What is the target? It is a DUF4331 domain-containing protein from Planctomycetaceae, a family of bacteria; DUF marks a domain of unknown function. The sequence shown may be one domain of the full protein.

Target sequence: MQPKLNERRLVWMGMGLMAGLCLAYFWPHETAQAVMGDRDDRFAMCTVDVGFANPEAIFVLDFLTGRLQGAMLNQQSGTFTNFWARNIAADFQQQADAAAKAKYVFVPGRADLNNKGGTTTAAGVLYIGELTSGKVGCYRFSFKTSRTVMPLQTLEPFAYFPFREETRE

What is the binder? It is a minibinder of 63 residues, built from helices, and it is the first template.

Starting binder: QDDDEEDEEDLTEDEKYARRNKEFLEFFDKGDPDFDKALEKYADGEIDYDEFWKEVKKIKKKQ

In silico complex, binder last:
Amino acid sequence: MQPKLNERRLVWMGMGLMAGLCLAYFWPHETAQAVMGDRDDRFAMCTVDVGFANPEAIFVLDFLTGRLQGAMLNQQSGTFTNFWARNIAADFQQQADAAAKAKYVFVPGRADLNNKGGTTTAAGVLYIGELTSGKVGCYRFSFKTSRTVMPLQTLEPFAYFPFREETRE
Amino acid sequence: QDDDEEDEEDLTEDEKYARRNKEFLEFFDKGDPDFDKALEKYADGEIDYDEFWKEVKKIKKKQ
């Protein structure tokens, strides 16, 4: 009984389709990131997961100054109602003048930290690396689901990771 | 006593915070060192929001 050539071609075609799908699935894409981040020479922007039912918050870091700002939409009103601000430059430096030479890296993460002091802590966190001091600062923030504008809030650094020999204790 | 407090008396809480947030971000964008110091104290829990607002009003009057 002769082997069926059409069955062999179908197997090879199926293997080719599977290989193509694997390459497409695992190929790095500009948009394959689970959480969006974008950067230029002065500003970086990212989205951060806040909570199970809330929209993601948006954060922008000004690399020149260390000014960090964020906002979150209310999903029912379609307007921003939560706002955060912090100048993070002092968090990484021993002297005020060192901020002019700071080099930042800025990415979101998820840590699902416990609530603090009766406020609701966002599931997401911000990792801000400062390459000159050789530290990564981890920032948490609280939120409140509200249809109306909330008072300005801030972010709290809660952990540091030294990654350079001179910054290790 | 000052115009900012009188203006806020006729506002809802929503309008009050929206107006204050706009002023905060103006100082924040300018990089005012007195504002940055006040914001840091607020961030560290040394002062609460009402104290922070009073500090910003003092900074506004100096300008």
């Amino acid at each position: 009984m002769q082997p069926k050539l059409n069955e062999r071609r179908l197997v090879w075609m199926g293997m080719g389709l599977m290989a193509g799908l694997c390459l497409a699935y695992f190929w790095p894409h500009e948009t394959a990131q689970a959480v969006m981040g974008d950067r230029d020479d002065r500003f970086a922007m990212c989205t951060v997961d806040v909570g199970f039912a809330n929209p993601e918050a948006i954060f922008v870091l000004d690399f020149l100054t260390g000014r960090l700002q964020g906002a979150m939409l209310n999903q029912q009103s379609g307007t921003f109602t939560n706002f955060w601000a912090r100048n993070i430059a002092a968090d990484f430096q021993q002297q005020a003048d060192a901020a002019a030479k700071a080099k930042y890296v800025f990415v979101p993460g998820r840590a699902d930290l416990n609530n603090k002091g009766g406020t609701t802590t966002a599931a997401g966190v911000l990792y801000i690396g400062e390459l000159t001091s050789g530290k990564v600062g981890c920032y948490r923030f609280s939120f409140k689901t509200s249809r109306t504008v909330m008072p300005l809030q801030t972010l709290e650094p809660f952990a540091y990771f030294p990654f350079r020999e001179e910054t290790r204790e | 006593q000052d115009d900012d407090e009188e203006d806020e008396e006729d506002l809802t809480e929503d309008e009050k915070y929206a107006r204050r947030n706009k002023e905060f971000l103006e100082f924040f964008d300018k990089g005012d060192p007195d504002f940055d110091k006040a914001l840091e104290k607020y961030a560290d829990g040394e002062i609460d929001y009402d104290e922070f607002w009073k500090e910003v009003k003092k900074i506004k009057k100096k300008q």

Where does the binder sit? On the target, the site joins two surfaces. One is a patch of strands with R67, L68, Q69, F83, A85, R86 and N87, which is partly polar and positively charged. The other is a loop running from T148 through V149, M150, P151 and L152 to T154, which is mostly greasy. The binder's helix 2 lies across both: D14, Y17, A18, N21 and F24 meet the loop, while F28 and D29 reach the strands. Helix 3 adds D36, L39, Y42 and A43, and helix 4 adds Y49.

How far can the results be trusted? Structures and outcomes here are all computed, and nothing has been measured, so every statement about binding is a prediction. Each mutant is compared with the template, which changes only when a mutant is predicted to do better.

## Mutant 1: D10G

Does D10G help or hurt the predicted binding? Neither: the mutant is modelled as about equal, and the template stays. D10 sits in a binder loop before helix 2 and has no lasting contact with the target. G10 has none either. The substitution removes a negative charge, but probably too far from the site to matter much.

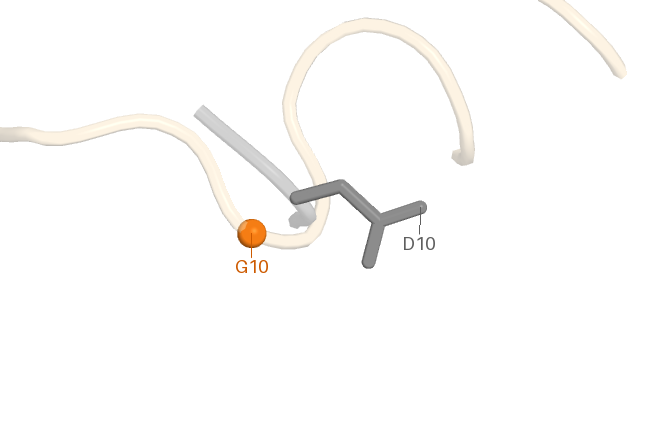
Close-up of D10G, old side chain gray and new one orange, with no target residue close enough to be drawn. Dashes in these pictures mark polar contacts in a single prediction; a bond that most other predictions lack is treated as absent in the text.

## Mutant 2: Y17V, L39I, E40V, Y49V

True or false: together, Y17V, L39I, E40V and Y49V would boost the binder's affinity for the target? False; predicted affinity goes down by a wide margin, and the template stays. In the template, Y17 rests against the target's M150 and P151, Y49 against P151, and L39 against A85, while E40 only grazes A90. The mutant's modelled placement is too uncertain to read new contacts from. Losing two aromatic rings at the loop may be part of the trouble, but the four substitutions can't be separated.

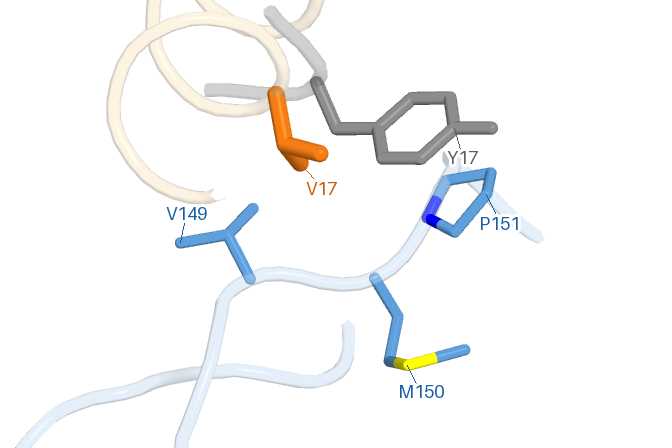
Close-up of Y17V, laid onto the earlier design's pose, with target residues V149, M150 and P151.

## Mutant 3: Y49W

If you have time, could you check for me whether Y49W gives the target a stronger partner than the template? No, a much weaker one is predicted, and the template stays. Y49, on helix 4, lies against the target's P151. W49 is also aromatic, yet the model no longer places the binder with confidence. As this is the only substitution, the loss belongs to it. Tryptophan is larger than tyrosine, so the spot may have little room to spare.

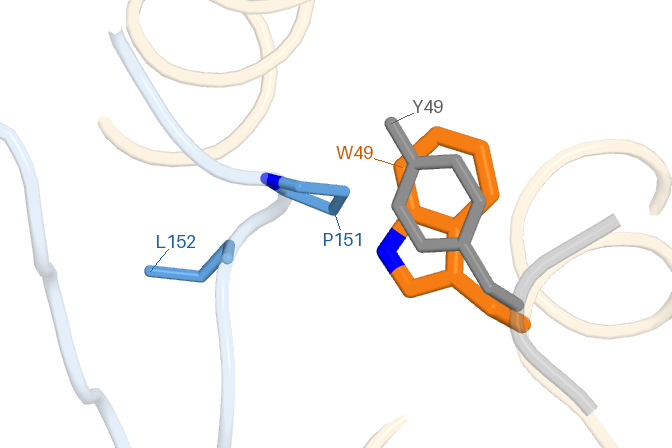
Close-up of Y49W with target residues P151 and L152.

## Mutant 4: Y17L, D36Q, Y42G, F52Y

I would like to ask, if you don't mind, whether combining Y17L, D36Q, Y42G and F52Y is bad news for the binding of the binder. Yes, it's very bad news, by prediction, and the template is kept. Y17 covers the target's M150 and P151, D36 hydrogen-bonds to N87, and the side chain of Y42 hydrogen-bonds to the backbone of L152. F52 has no steady contact in this template. The mutant yields no dependable pose. Glycine at 42 has no side chain to replace tyrosine's hydrogen bond, which may contribute, but no single substitution can be blamed.

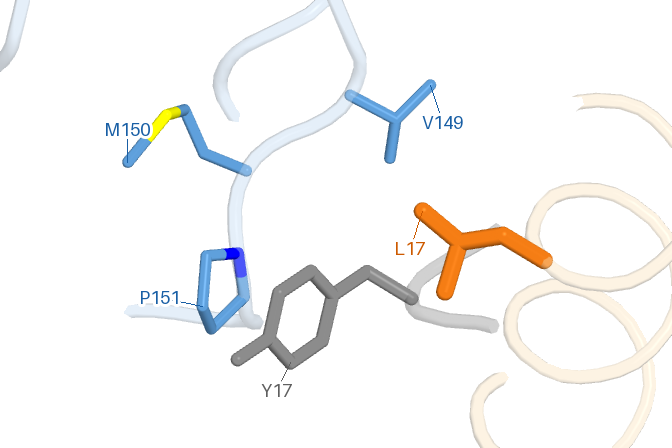
Close-up of Y17L, laid onto the earlier design's pose, with target residues V149, M150 and P151.

## Mutant 5: D36L

Does D36L help or hurt? It hurts badly, according to the model, and the template stays. D36, on helix 3, hydrogen-bonds to the target's N87. With L36 the predicted complex loses its definition, so no replacement contact can be named. This substitution stands alone, so the drop is its own. A likely reason is that leucine's greasy side chain cannot hydrogen-bond to N87.

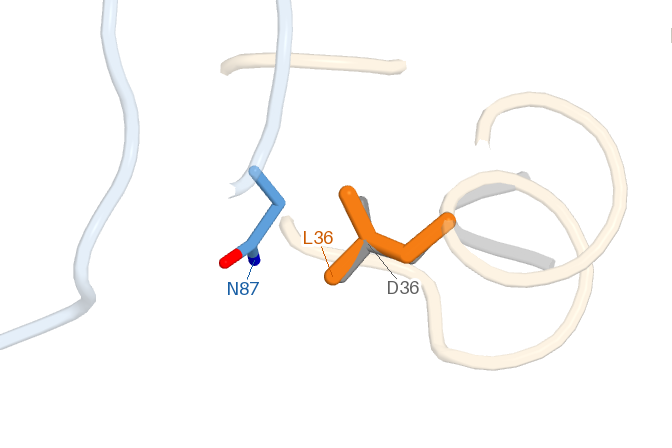
Close-up of D36L, laid onto the earlier design's pose, with target residue N87.

## Mutant 6: D29Q

True or false: D29Q would boost the binder's affinity for the target? True, predicted affinity goes up, and by a large step. This mutant becomes the template. D29, near the end of helix 2, makes a hydrogen bond to the target's R67 through its backbone. Q29 gives that up and instead hydrogen-bonds to Q69 and lies against it. Elsewhere, Y42 now touches T154 and F52 touches L152. Glutamine is longer than aspartate and uncharged, which probably suits a polar partner such as Q69.

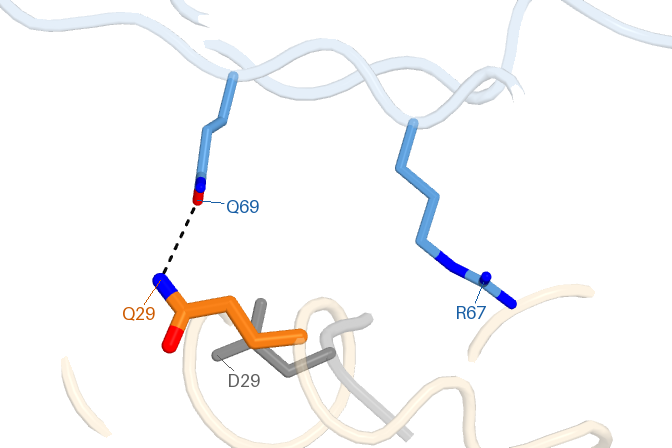
Close-up of D29Q with target residues R67 and Q69.

## Mutant 7: N21G

If you have time, could you check for me whether N21G gives the target a stronger partner than the template? No, the model expects a far weaker one, and the template stays. N21, in the middle of helix 2, touches the target's F83 and L152, and its side chain hydrogen-bonds to the backbone of M150 and L152. With G21 the pose is no longer reliable. Glycine has no side chain to make those bonds, which is the likely reason for the loss.

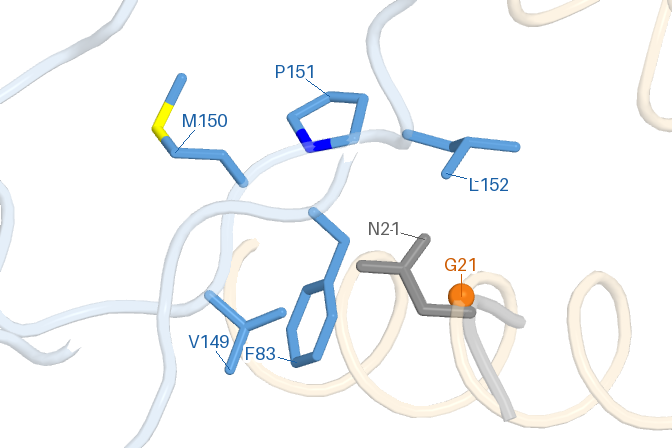
Close-up of N21G, laid onto the earlier design's pose, with target residues F83, V149, M150, P151 and L152.

## Mutant 8: G31Q

I would like to ask, if you don't mind, whether G31Q is bad news for the binding of the binder. Yes, it's bad news, and the predicted drop is large; the template is unchanged. G31 lies in the loop after helix 2 and makes only slight contact with the target's R67. Q31 leaves the model unsure how the partners fit. Glutamine is much bulkier than glycine, so crowding is a plausible cause, though the contacts alone don't prove it.

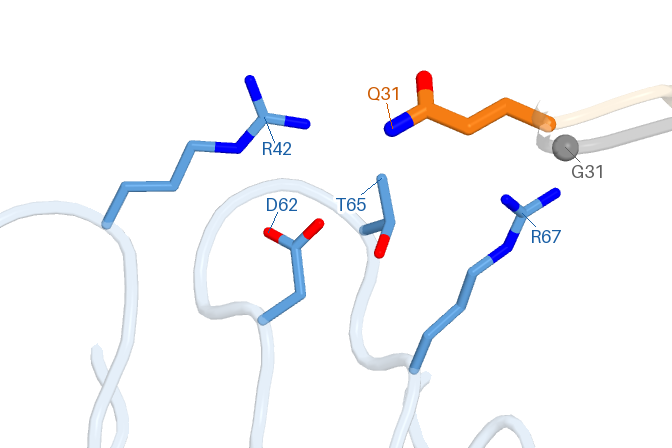
Close-up of G31Q with target residues R42, D62, T65 and R67.

## Mutant 9: D14N

Does D14N help or hurt? Neither; the two are predicted to bind about equally, and the template stays. D14, early in helix 2, touches the target's T148 and V149, and its side chain hydrogen-bonds to the backbone of V149. N14 keeps that bond and the contact with T148, but no longer rests on V149. Asparagine is nearly the same size and still polar, which probably explains the small effect. The negative charge seems to matter little here.

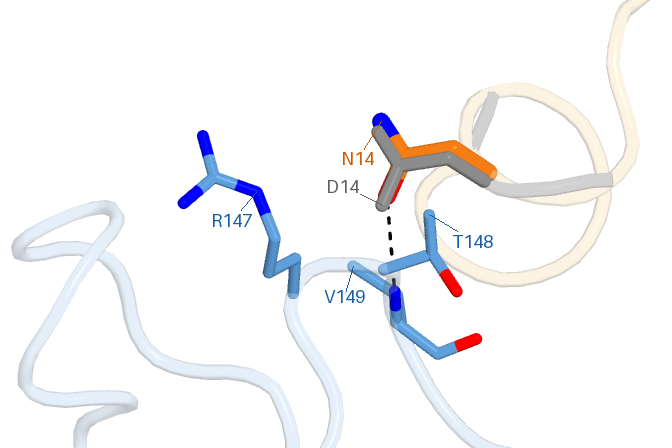
Close-up of D14N with target residues R147, T148 and V149.

## Mutant 10: N21R, L39I, A43G, Y49I

True or false: N21R, L39I, A43G and Y49I together would boost the binder's affinity for the target? False; the computed affinity falls steeply, and the template stays. N21 hydrogen-bonds to the backbone of the target's M150 and L152, L39 touches A85, A43 touches T154, and Y49 touches P151. None of these contacts can be traced in the mutant, whose pose is unsettled. Arginine is larger than asparagine and charged, so it may fit poorly at 21, but the result belongs to the whole set.

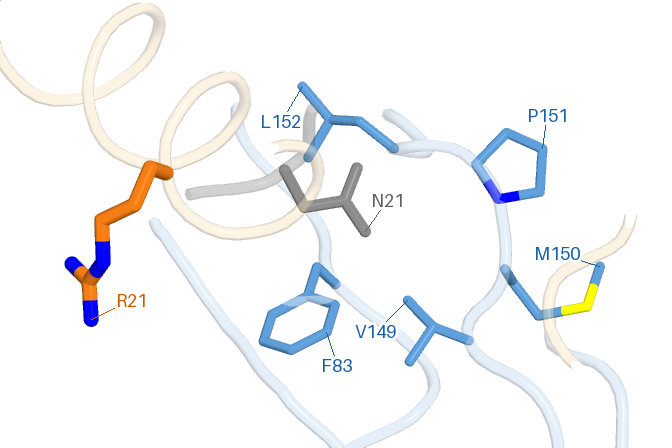
Close-up of N21R, laid onto the earlier design's pose, with target residues F83, V149, M150, P151 and L152.

## Mutant 11: F52K

If you have time, could you check for me whether F52K gives the target a stronger partner than the template? No, a much weaker one is expected, and the template stays. F52, on helix 4, lies against the target's L152, a contact that appeared along with Q29. K52 leaves no trustworthy pose. Here one substitution carries the whole effect, and swapping a greasy ring for a positive charge beside a leucine is a likely reason.

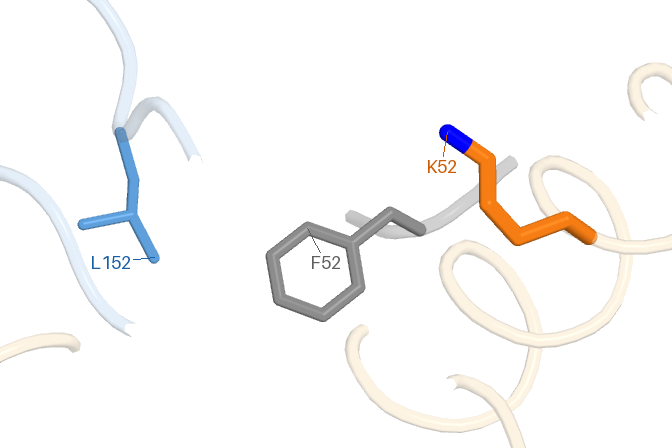
Close-up of F52K, laid onto the earlier design's pose, with target residue L152.

## Mutant 12: D14G

I would like to ask, if you don't mind, whether D14G is bad news for the binding of the binder. No, it's good news: predicted binding improves plainly, and this mutant becomes the template. Yet D14 gives up its hydrogen bond to the backbone of V149, and G14 only skims the target's T148 and V149. The contacts therefore don't explain the gain. They do suggest that the lost bond is not essential.

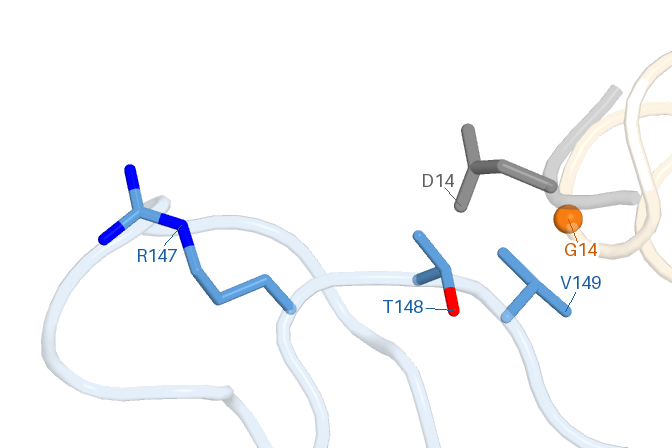
Close-up of D14G with target residues R147, T148 and V149.

## Mutant 13: E6A

Does E6A help or hurt? Neither, as far as the model can tell, and the template stays. E6 is on helix 1, away from the site, and has no steady contact with the target. A6 has none either. The substitution removes a charge and shortens the side chain, but with no partner nearby, little change is unsurprising.

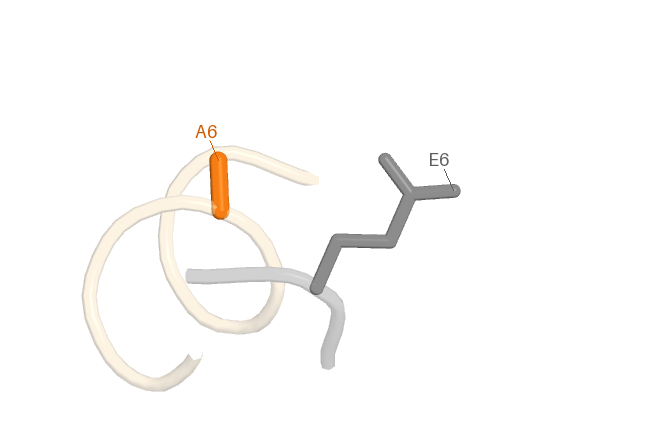
Close-up of E6A, with no target residue close enough to be drawn.

## Mutant 14: E13R, L39M, E40L, Y49F

True or false: the set E13R, L39M, E40L and Y49F would boost the binder's affinity for the target? False; predicted affinity drops sharply, and the template stays. E13 only brushes the target's V149 and E40 has no steady contact, whereas L39 touches A85 and Y49 touches P151. The mutant has no well-defined pose. Phenylalanine keeps tyrosine's ring but lacks its hydroxyl, which may matter at 49. With four substitutions made at once, that remains a guess.

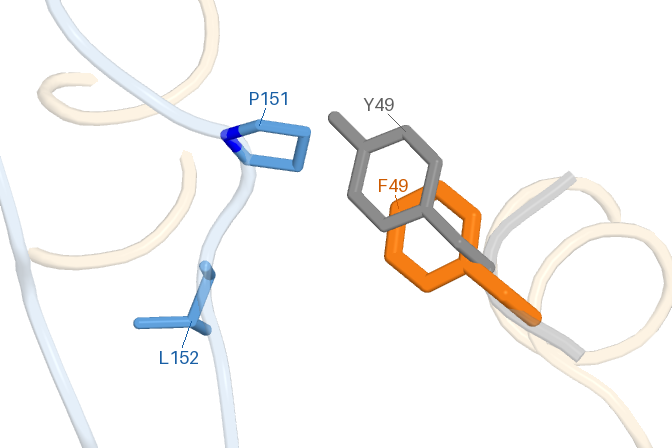
Close-up of Y49F, laid onto the earlier design's pose, with target residues P151 and L152.

## Mutant 15: E8M, D10G, T12S, R19Y

If you have time, could you check for me whether E8M, D10G, T12S and R19Y together give the target a stronger partner than the template? Yes, a stronger partner is predicted, by a clear margin, and this mutant becomes the template. None of the four positions, before or after, has a steady contact with the target, so the interface doesn't show where the gain comes from. D10G made little difference alone in an earlier template, but that doesn't reveal which substitution helps here.

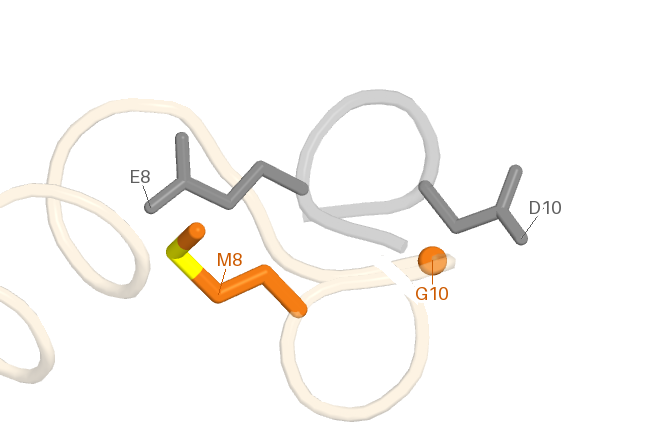
Close-up of E8M and D10G, with no target residue close enough to be drawn.

## Mutant 16: L25M

I would like to ask, if you don't mind, whether L25M is bad news for the binding of the binder. No, it's neither good nor bad in the prediction, and the template stays. L25, on helix 2, lightly touches the target's Q69, F83, A85 and L152. M25 settles more firmly on Q69, A85 and L152, without any predicted benefit. Both side chains are greasy and similar in size, which fits the level result.

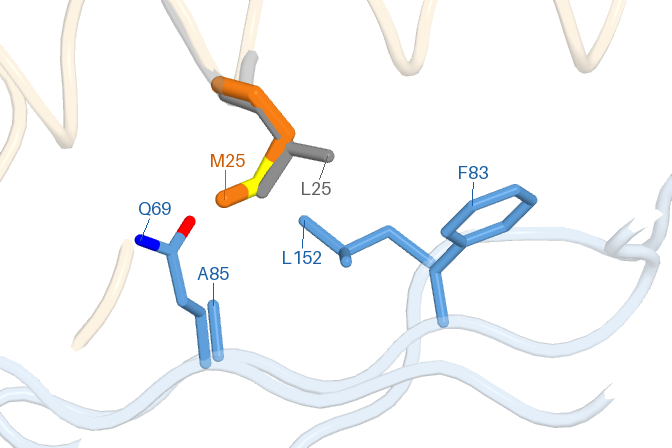
Close-up of L25M with target residues Q69, F83, A85 and L152.

## Mutant 17: E5D, G14S, Q29L, Y49F

Does the combination of E5D, G14S, Q29L and Y49F help or hurt? It hurts severely, by the model's estimate, and the template stays. E5 has no steady contact and G14 only skims T148 and V149, but Q29 hydrogen-bonds to the target's Q69 and Y49 lies against P151. The mutant's pose can't be relied on. Leucine cannot replace glutamine's hydrogen bond, which may be one cause among several.

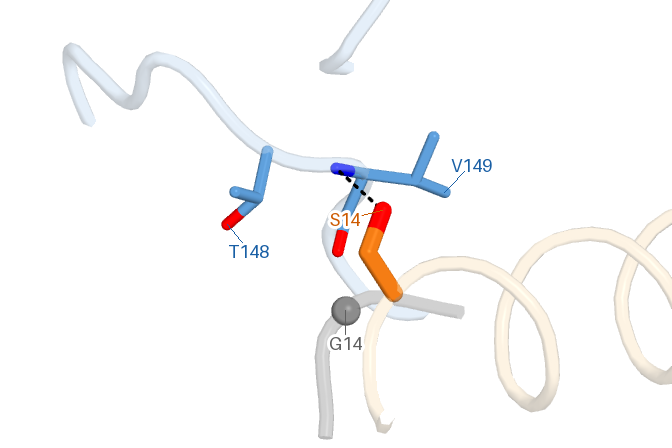
Close-up of G14S with target residues T148 and V149.

## Which design comes out ahead?

The best design is the mutant carrying E8M, D10G, T12S, D14G, R19Y and D29Q, and it is predicted to bind far better than the start.

Final binder: QDDDEEDMEGLSEGEKYAYRNKEFLEFFQKGDPDFDKALEKYADGEIDYDEFWKEVKKIKKKQ

In its confidently modelled interface, Q29 holds the target's Q69, and D36 now forms a salt bridge with R67. Y17, A18, N21, F24, Y42 and Y49 line the loop from V149 to L152, while L39 and A43 touch T154.

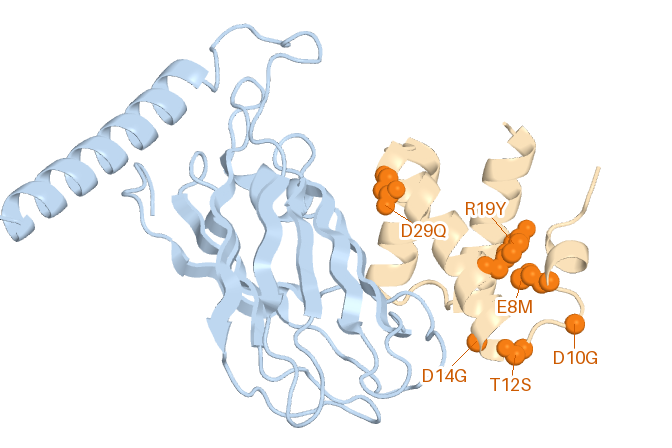
The whole final complex, target pale blue and binder pale orange, with the side chains that differ from the start as orange spheres.

## What does this target want from a binder?

The predictions favor a polar side chain at 21 that can hydrogen-bond to the loop's backbone; glycine fails there alone, and arginine fails within a set. At 49 they favor tyrosine: tryptophan fails alone, and valine, isoleucine and phenylalanine fail in company. Position 36 favors aspartate, which can pair with N87 or R67. Position 52 favors a greasy ring over a positive charge, at least once Q29 is present.

Facing Q69, glutamine at 29 is predicted to be much better than aspartate. Leucine there appears only in a failed set, so its own effect is unknown. Glycine is the safer choice at 31, and it also does well at 14, for reasons the contacts don't show. Tyrosine at 17 and 42 and leucine at 39 look worth keeping, but they were changed only alongside other residues.

What is best avoided? Bulk at 31, charge at 52, and the loss of polar groups at 21 and 36. Positions away from the target leave more freedom, and the gain from the set at 8, 10, 12 and 19 suggests they can still matter.